# Designing a minibinder for RNA polymerase subunit sigma-24

The target was RNA polymerase subunit sigma-24: MDPREEQEFAAYFAAKRDSVRRTAYMLCGDWHRADDLAQTAFVALHRRWRKVRDREALDAYVRKTLVRAAIDESRRPWRRERQTEDGSDLPEPAASGPQDTLGDSVATREDLLAGLKQVPPRQRAVLVLRYFDGLDVSGVAGVLGCSEGNVKSQTARGLAALRKALGTEVDAHG

The starting binder was: MSELLKKIKERIEKEENEEIKKRLKALKRFYEDFIEIYSGEDPEEVEKIADKYFKLFFNYLISQ

Computed backbone of the complex, before any changes:
Amino acid sequence: MDPREEQEFAAYFAAKRDSVRRTAYMLCGDWHRADDLAQTAFVALHRRWRKVRDREALDAYVRKTLVRAAIDESRRPWRRERQTEDGSDLPEPAASGPQDTLGDSVATREDLLAGLKQVPPRQRAVLVLRYFDGLDVSGVAGVLGCSEGNVKSQTARGLAALRKALGTEVDAHG
Amino acid sequence: MSELLKKIKERIEKEENEEIKKRLKALKRFYEDFIEIYSGEDPEEVEKIADKYFKLFFNYLISQ
């Protein structure tokens, strides 16, 4: 790419990096893996920078690449072993200490993420895109390459899986 | 008619940041979808669960 195109890409990257990292974190529950997923998405975008025309198309491409990478990663048993070695040496992103558990936000965050990890990866992606990234059904269908009906059915199944995961934890508490 | 749904609607109307407003609308949609999907169960129990899940998502949203 020429210097102007590199400058434009760098500006887009700087503007979107944090948002993409947060989406990746919701998909996988680990900041190291989230950084790897985000890097994969932005590397893929960099290769196609001249072919992607407008801001909405850029965002869609990055989301599609991110979600596809996250789903592929979760389907491989060997990837779980590798991620444990890479991503479990720094617990800092999860919680900072007992004081933060007094703030419901820390305990609540871990409960939500733990529940999401028990949701099948495609259903989890649907929930994250709809309810965290705020995409409508047609937007999610575009990202996943599926029908709007499939998005709705995966949403219902994803919520059922999440309810099962969190409901058991709530019962143990009470 | 839930009181949480009323508070969500009021917060959306007052919100000036378009990105936050979009996320709040997504959470309102979550609440409505959850109630509809589980409309065959006890309405009071479904509402308690929806309130709990909404608070989980909302706290995550504002802690960013």

All structures and binding effects described here were computed, and none was measured.

1. The first design carried Arg29His in the binder's second helix. Arg29 hydrogen-bonded to the backbone of target Leu135 and sat near another positive charge, target Arg130. Relative to the parent sequence, the replacement weakened the predicted association. His29 only grazed target Tyr131, and new contacts elsewhere with target Leu102 and Arg163 did not compensate. Arginine's reach to the backbone may have been worth more than relief from charge repulsion.

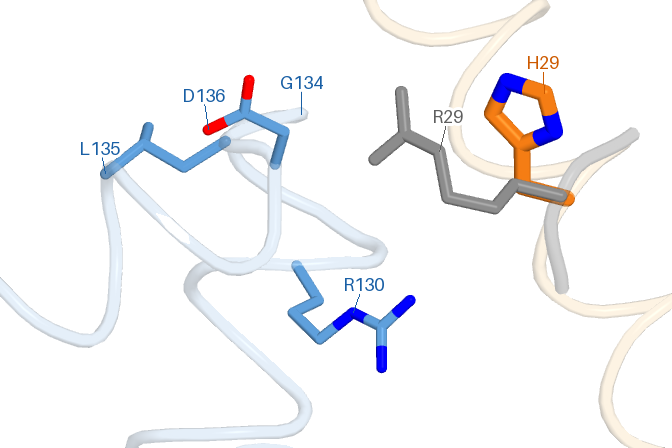
Arg29His, with the old side chain in gray, the new one in orange, and target Arg130, Gly134, Leu135 and Asp136 in blue. In every panel, a dashed line is a polar contact in that particular model; only those that persist from model to model count as bonds in the text.

2. Ile37Ala shortened a second-helix residue that lightly touched target Leu159. The variant was expected to bind far less avidly than the parent sequence. It could not be placed reliably on the target. So slight a contact hardly explained the loss, although isoleucine's bulk may have supported the surrounding structure.

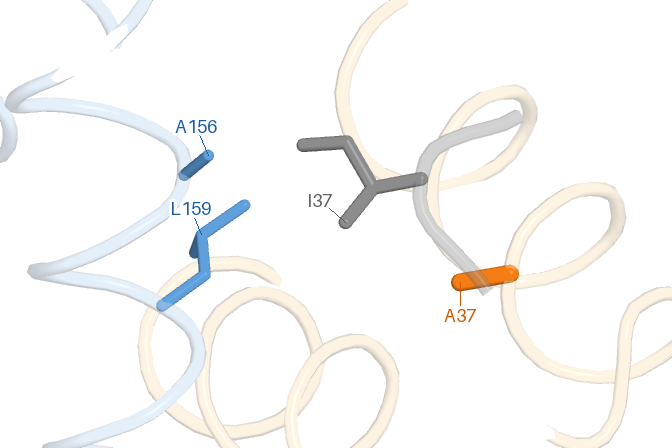
Ile37Ala laid onto the parent's pose, beside target Ala156 and Leu159.

3. Asp33Glu lengthened an acidic side chain in the second helix. Asp33 formed a salt bridge with target Arg130, and both hydrogen-bonded to and rested against target Tyr131. Modelled binding by the variant trailed far behind that of the parent sequence. No convincing bound arrangement emerged. Since the charge was unchanged, the site probably depended on aspartate's exact geometry.

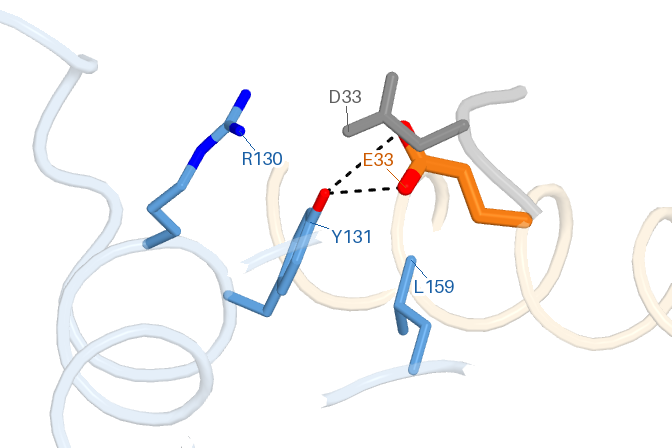
Asp33Glu with target Arg130, Tyr131 and Leu159.

4. Lys22Asn removed a second-helix positive charge that lay close to target Arg63. Compared with the parent sequence, it weakened the computed association. Asn22 found no lasting partner and the binder shifted: its Arg23 engaged target Ser19, Phe132 and Asp133, while its Tyr60 left target Met26. That rearrangement may have cost more than it gained.

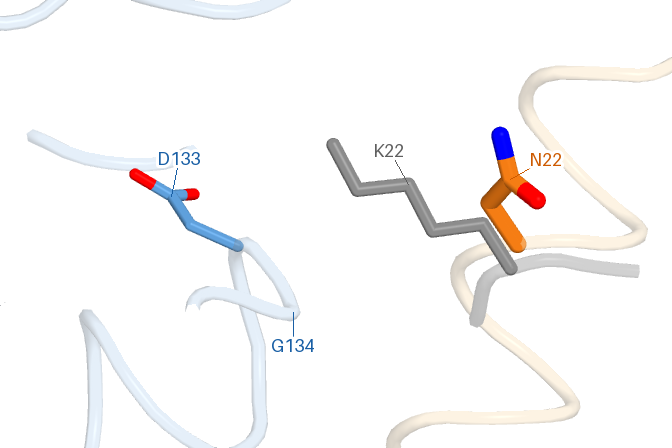
Lys22Asn near target Asp133 and Gly134.

5. Tyr53Leu replaced a third-helix aromatic residue that lay against target Arg163 and Leu166. This variant was predicted to bind more avidly than the parent sequence, and it became the new parent. Leu53 nestled against target Leu162 and Leu166, while binder Phe34 reached target Arg163 and binder Phe58 reached target Leu102. A compact, nonpolar side chain probably suited this leucine-rich surface better than a hydroxyl-bearing ring.

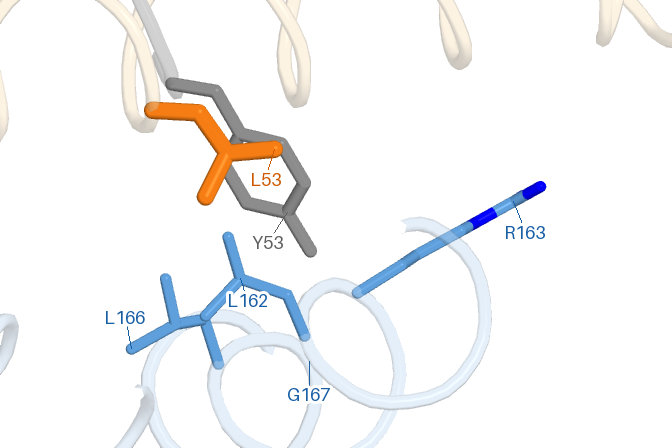
Tyr53Leu among target Leu162, Arg163, Leu166 and Gly167.

6. Ile37Val took one carbon from the second-helix residue that brushed target Leu159. Predicted binding fell short of that of the parent sequence, which now carried Leu53. Val37 kept the same glancing contact, but binder Phe58 lost its hold on target Leu102. The cost may therefore have been indirect, as the local contacts did not explain it.

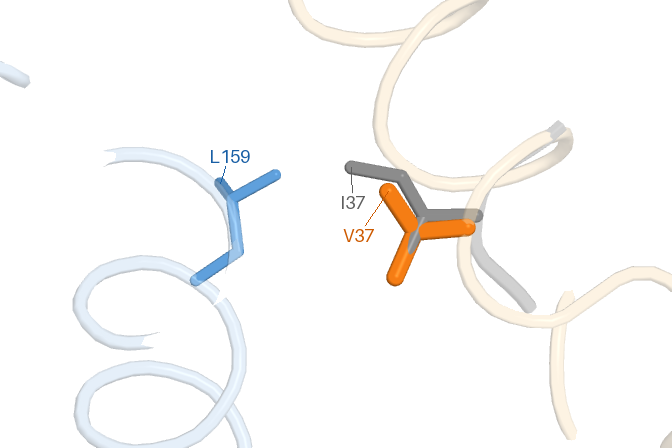
Ile37Val next to target Leu159.

7. Gln64His changed the binder's last residue, which sat in a loop and skimmed target Arg22 and Arg109. The replacement left the modelled association essentially unaltered, and the parent sequence was retained. His64 settled against target Trp31. A contact made by a potentially mobile chain end may have added little.

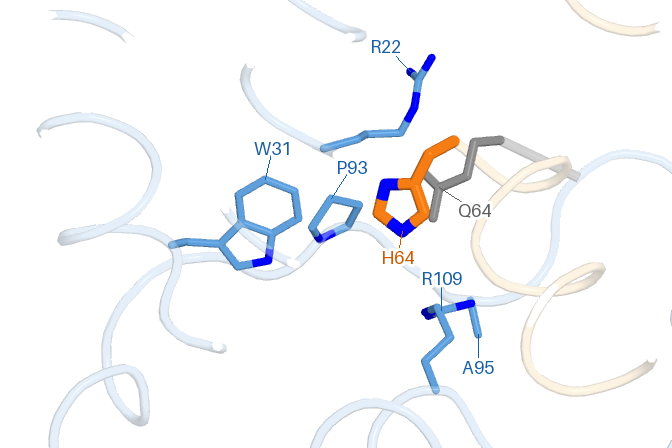
Gln64His with target Arg22, Trp31, Pro93, Ala95 and Arg109.

8. Phe58Lys put a charged side chain where a third-helix ring had rested on target Leu102. The variant was expected to bind much less avidly than the parent sequence. Lys58 made no persistent target contact, although binder Tyr60 gained one with target Phe132. Lysine was probably a poor substitute for phenylalanine's broad hydrophobic surface.

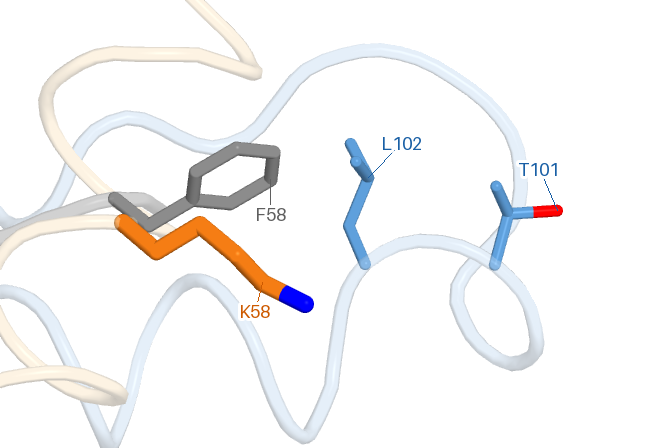
Phe58Lys beside target Thr101 and Leu102.

9. Glu41Gln neutralized a binder loop residue that formed a salt bridge with target Arg163. Computed binding by the variant trailed that of the parent sequence. Gln41 still hydrogen-bonded to the same arginine, and binder Tyr60 picked up target Phe132. Because glutamine and glutamate are nearly the same shape, the result suggested that the negative charge itself mattered.

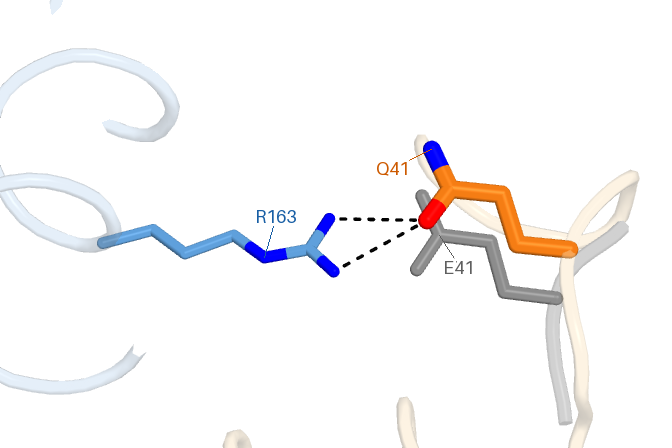
Glu41Gln with target Arg163.

10. Asp33Ile placed a branched hydrocarbon at the second-helix position that paired with target Arg130 and Tyr131. Relative to the parent sequence, it greatly weakened the predicted association. The variant had no dependable placement on the target. Isoleucine could supply neither the salt bridge nor the hydrogen bond, and together with Asp33Glu this implied a need for both charge and short reach.

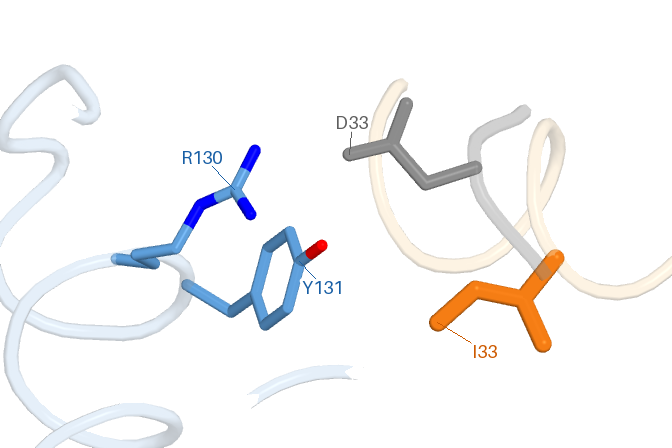
Asp33Ile overlaid on the parent's pose, with target Arg130 and Tyr131.

11. Phe57Ile removed a third-helix ring that pressed against target Leu112, Phe132 and Leu162. The variant was predicted to bind about as well as the parent sequence and was not carried forward. Ile57 kept the first two contacts and gave up the third. The patch apparently accepted a hydrophobic side chain without requiring an aromatic one.

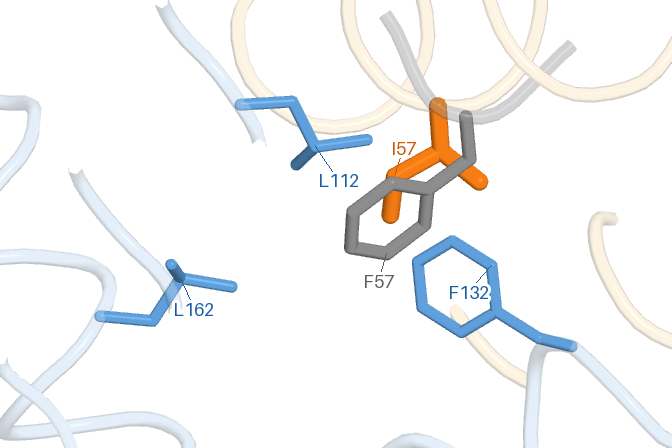
Phe57Ile among target Leu112, Phe132 and Leu162.

12. Leu27Phe enlarged a second-helix residue that leaned on target Phe132. Modelled binding fell far below that of the parent sequence. Phe27 only just reached target Tyr131, and the binder moved, with its Arg23 hydrogen-bonding to the backbone of target Phe132 and its Tyr60 losing target Met26. The ring was probably too bulky for the space leucine had filled.

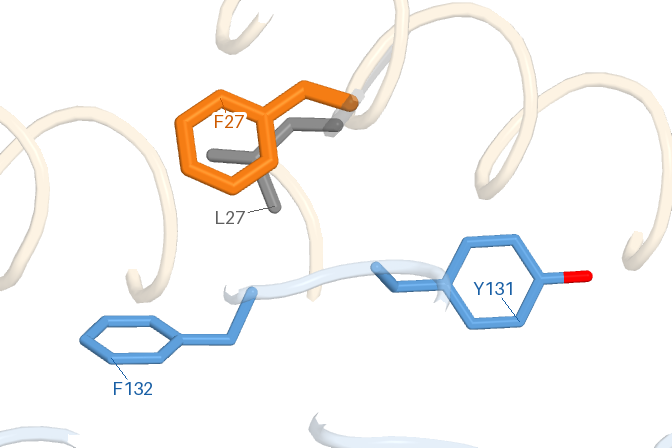
Leu27Phe near target Tyr131 and Phe132.

13. Tyr38Phe deleted the hydroxyl from a second-helix ring that lay along target Arg163. Relative to the parent sequence, it strengthened the computed association, and it was carried forward alongside Leu53. Phe38 kept that contact and added target Leu159 and Ala160. Without a polar tip to accommodate, the ring could presumably settle more closely onto these nonpolar residues.

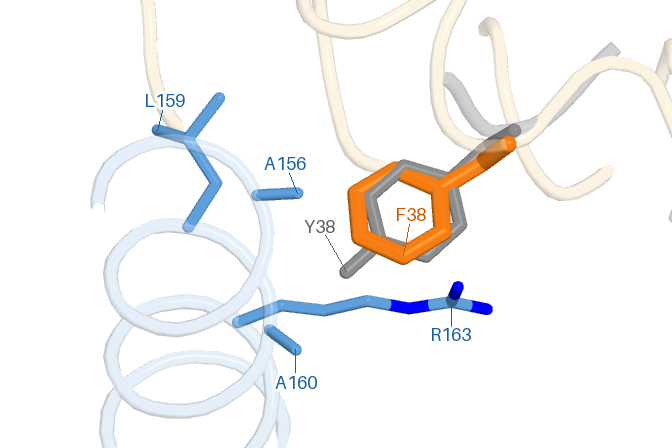
Tyr38Phe with target Ala156, Leu159, Ala160 and Arg163.

14. Lys22His changed a second-helix lysine that had no stable target contact in the current parent sequence. The variant was expected to bind about as avidly as that parent, so lysine stayed. His22 hydrogen-bonded to the backbone of target Asp133 and touched target Gly134, while binder Lys52 lost target Val170. The gains and the loss may have cancelled out.

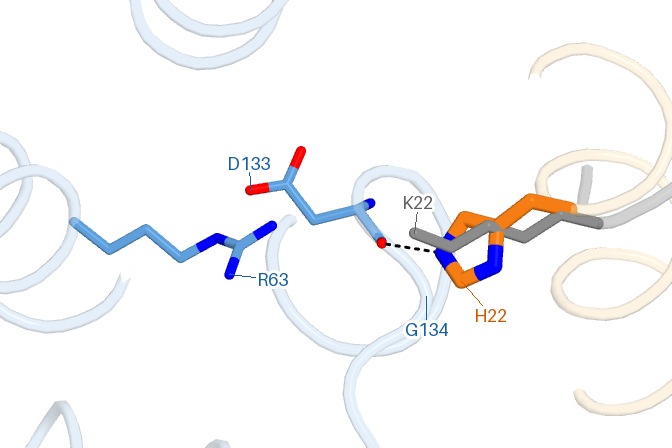
Lys22His near target Arg63, Asp133 and Gly134.

15. Phe57Met put a flexible side chain at the third-helix position facing target Leu112, Phe132 and Leu162. Predicted binding surpassed that of the parent sequence, and the replacement was kept. Met57 contacted target Leu112 and Phe132. Binder Lys22 and Arg29 gained hydrogen bonds to the backbones of target Asp133 and Gly134, respectively, while binder Phe34 lost target Leu159. Isoleucine had reached the same two partners without benefit, so methionine's flexibility may have helped the wider interface settle.

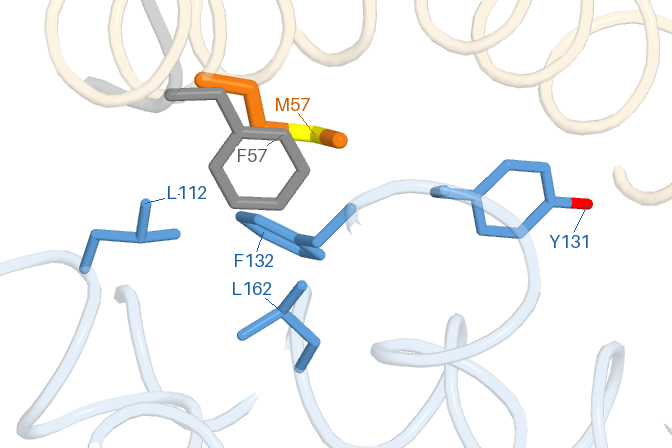
Phe57Met among target Leu112, Tyr131, Phe132 and Leu162.

16. Ile49Ala trimmed a third-helix residue that rested against target Arg163. It did not appreciably alter the predicted association, and the parent sequence stood. Ala49 still touched that arginine, binder Phe34 regained target Leu159, and binder Arg29 was no longer close to target Arg130. A methyl group seemed sufficient at this position.

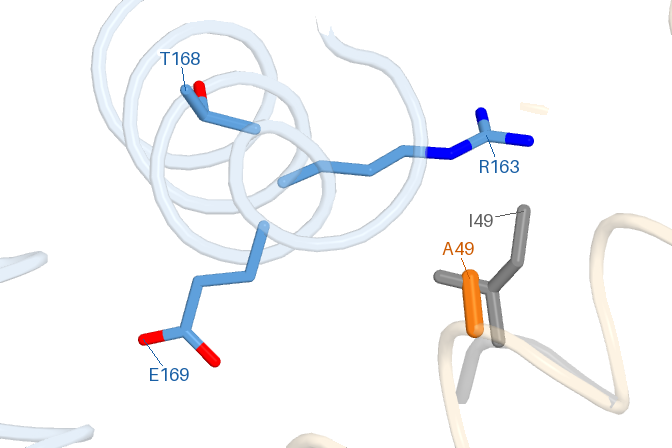
Ile49Ala beside target Arg163, Thr168 and Glu169.

17. Ile37Val was tried again, now in a parent sequence where this second-helix isoleucine lay against target Ala156. The variant was predicted to bind about as well as the parent and was not adopted. Val37 preserved the contact, although binder Arg29 lost its hydrogen bond to the backbone of target Gly134. The same replacement had been costly in design 6, suggesting that its effect depended on the rest of the binder, perhaps including the neighboring Phe38.

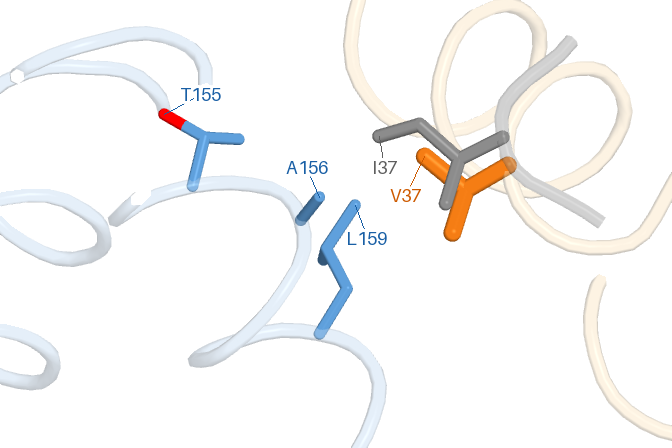
Ile37Val with target Thr155, Ala156 and Leu159.

The best overall was design 15, which combined Tyr53Leu, Tyr38Phe and Phe57Met. It was predicted to bind far better than the starting binder, and its interface was modelled with confidence.

Its sequence was: MSELLKKIKERIEKEENEEIKKRLKALKRFYEDFIEIFSGEDPEEVEKIADKLFKLMFNYLISQ

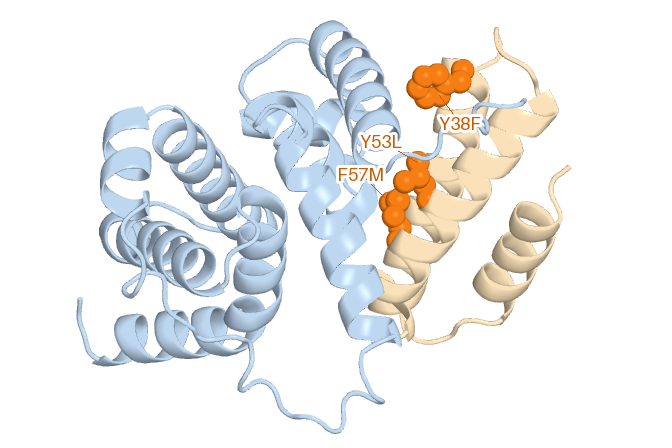
The whole final complex, with the target in pale blue, the binder in pale orange, and the side chains from Tyr38Phe, Tyr53Leu and Phe57Met as orange spheres.

For this target, the predictions favored two acidic anchors on the binder. Position 33 did best with aspartate, which engaged target Arg130 and Tyr131, and position 41 with a negative charge facing target Arg163. Arginine was preferred to histidine at binder position 29, where it reached the backbone of a target loop despite a like charge nearby.

The predictions also favored well-fitted nonpolar side chains: binder Phe38 against target Leu159 and Ala160, binder Leu53 against target Leu162 and Leu166, and binder Met57 against target Leu112 and Phe132. Binder Phe30 and Tyr60 added further packing, though neither was varied. Binder Leu27 and Phe58 appeared worth keeping, even though they were not among the main contacts in the final model. Positions 49 and 64 tolerated the replacements tried, and position 22 accepted histidine but fared worse with asparagine.

The changes to avoid, by these predictions, were lengthening the binder's Asp33 or making it hydrophobic, neutralizing Glu41, enlarging Leu27 to phenylalanine, putting lysine in place of Phe58, and cutting Ile37 down to alanine. Valine at position 37 was tolerated in only one of two backgrounds, leaving isoleucine the safer choice.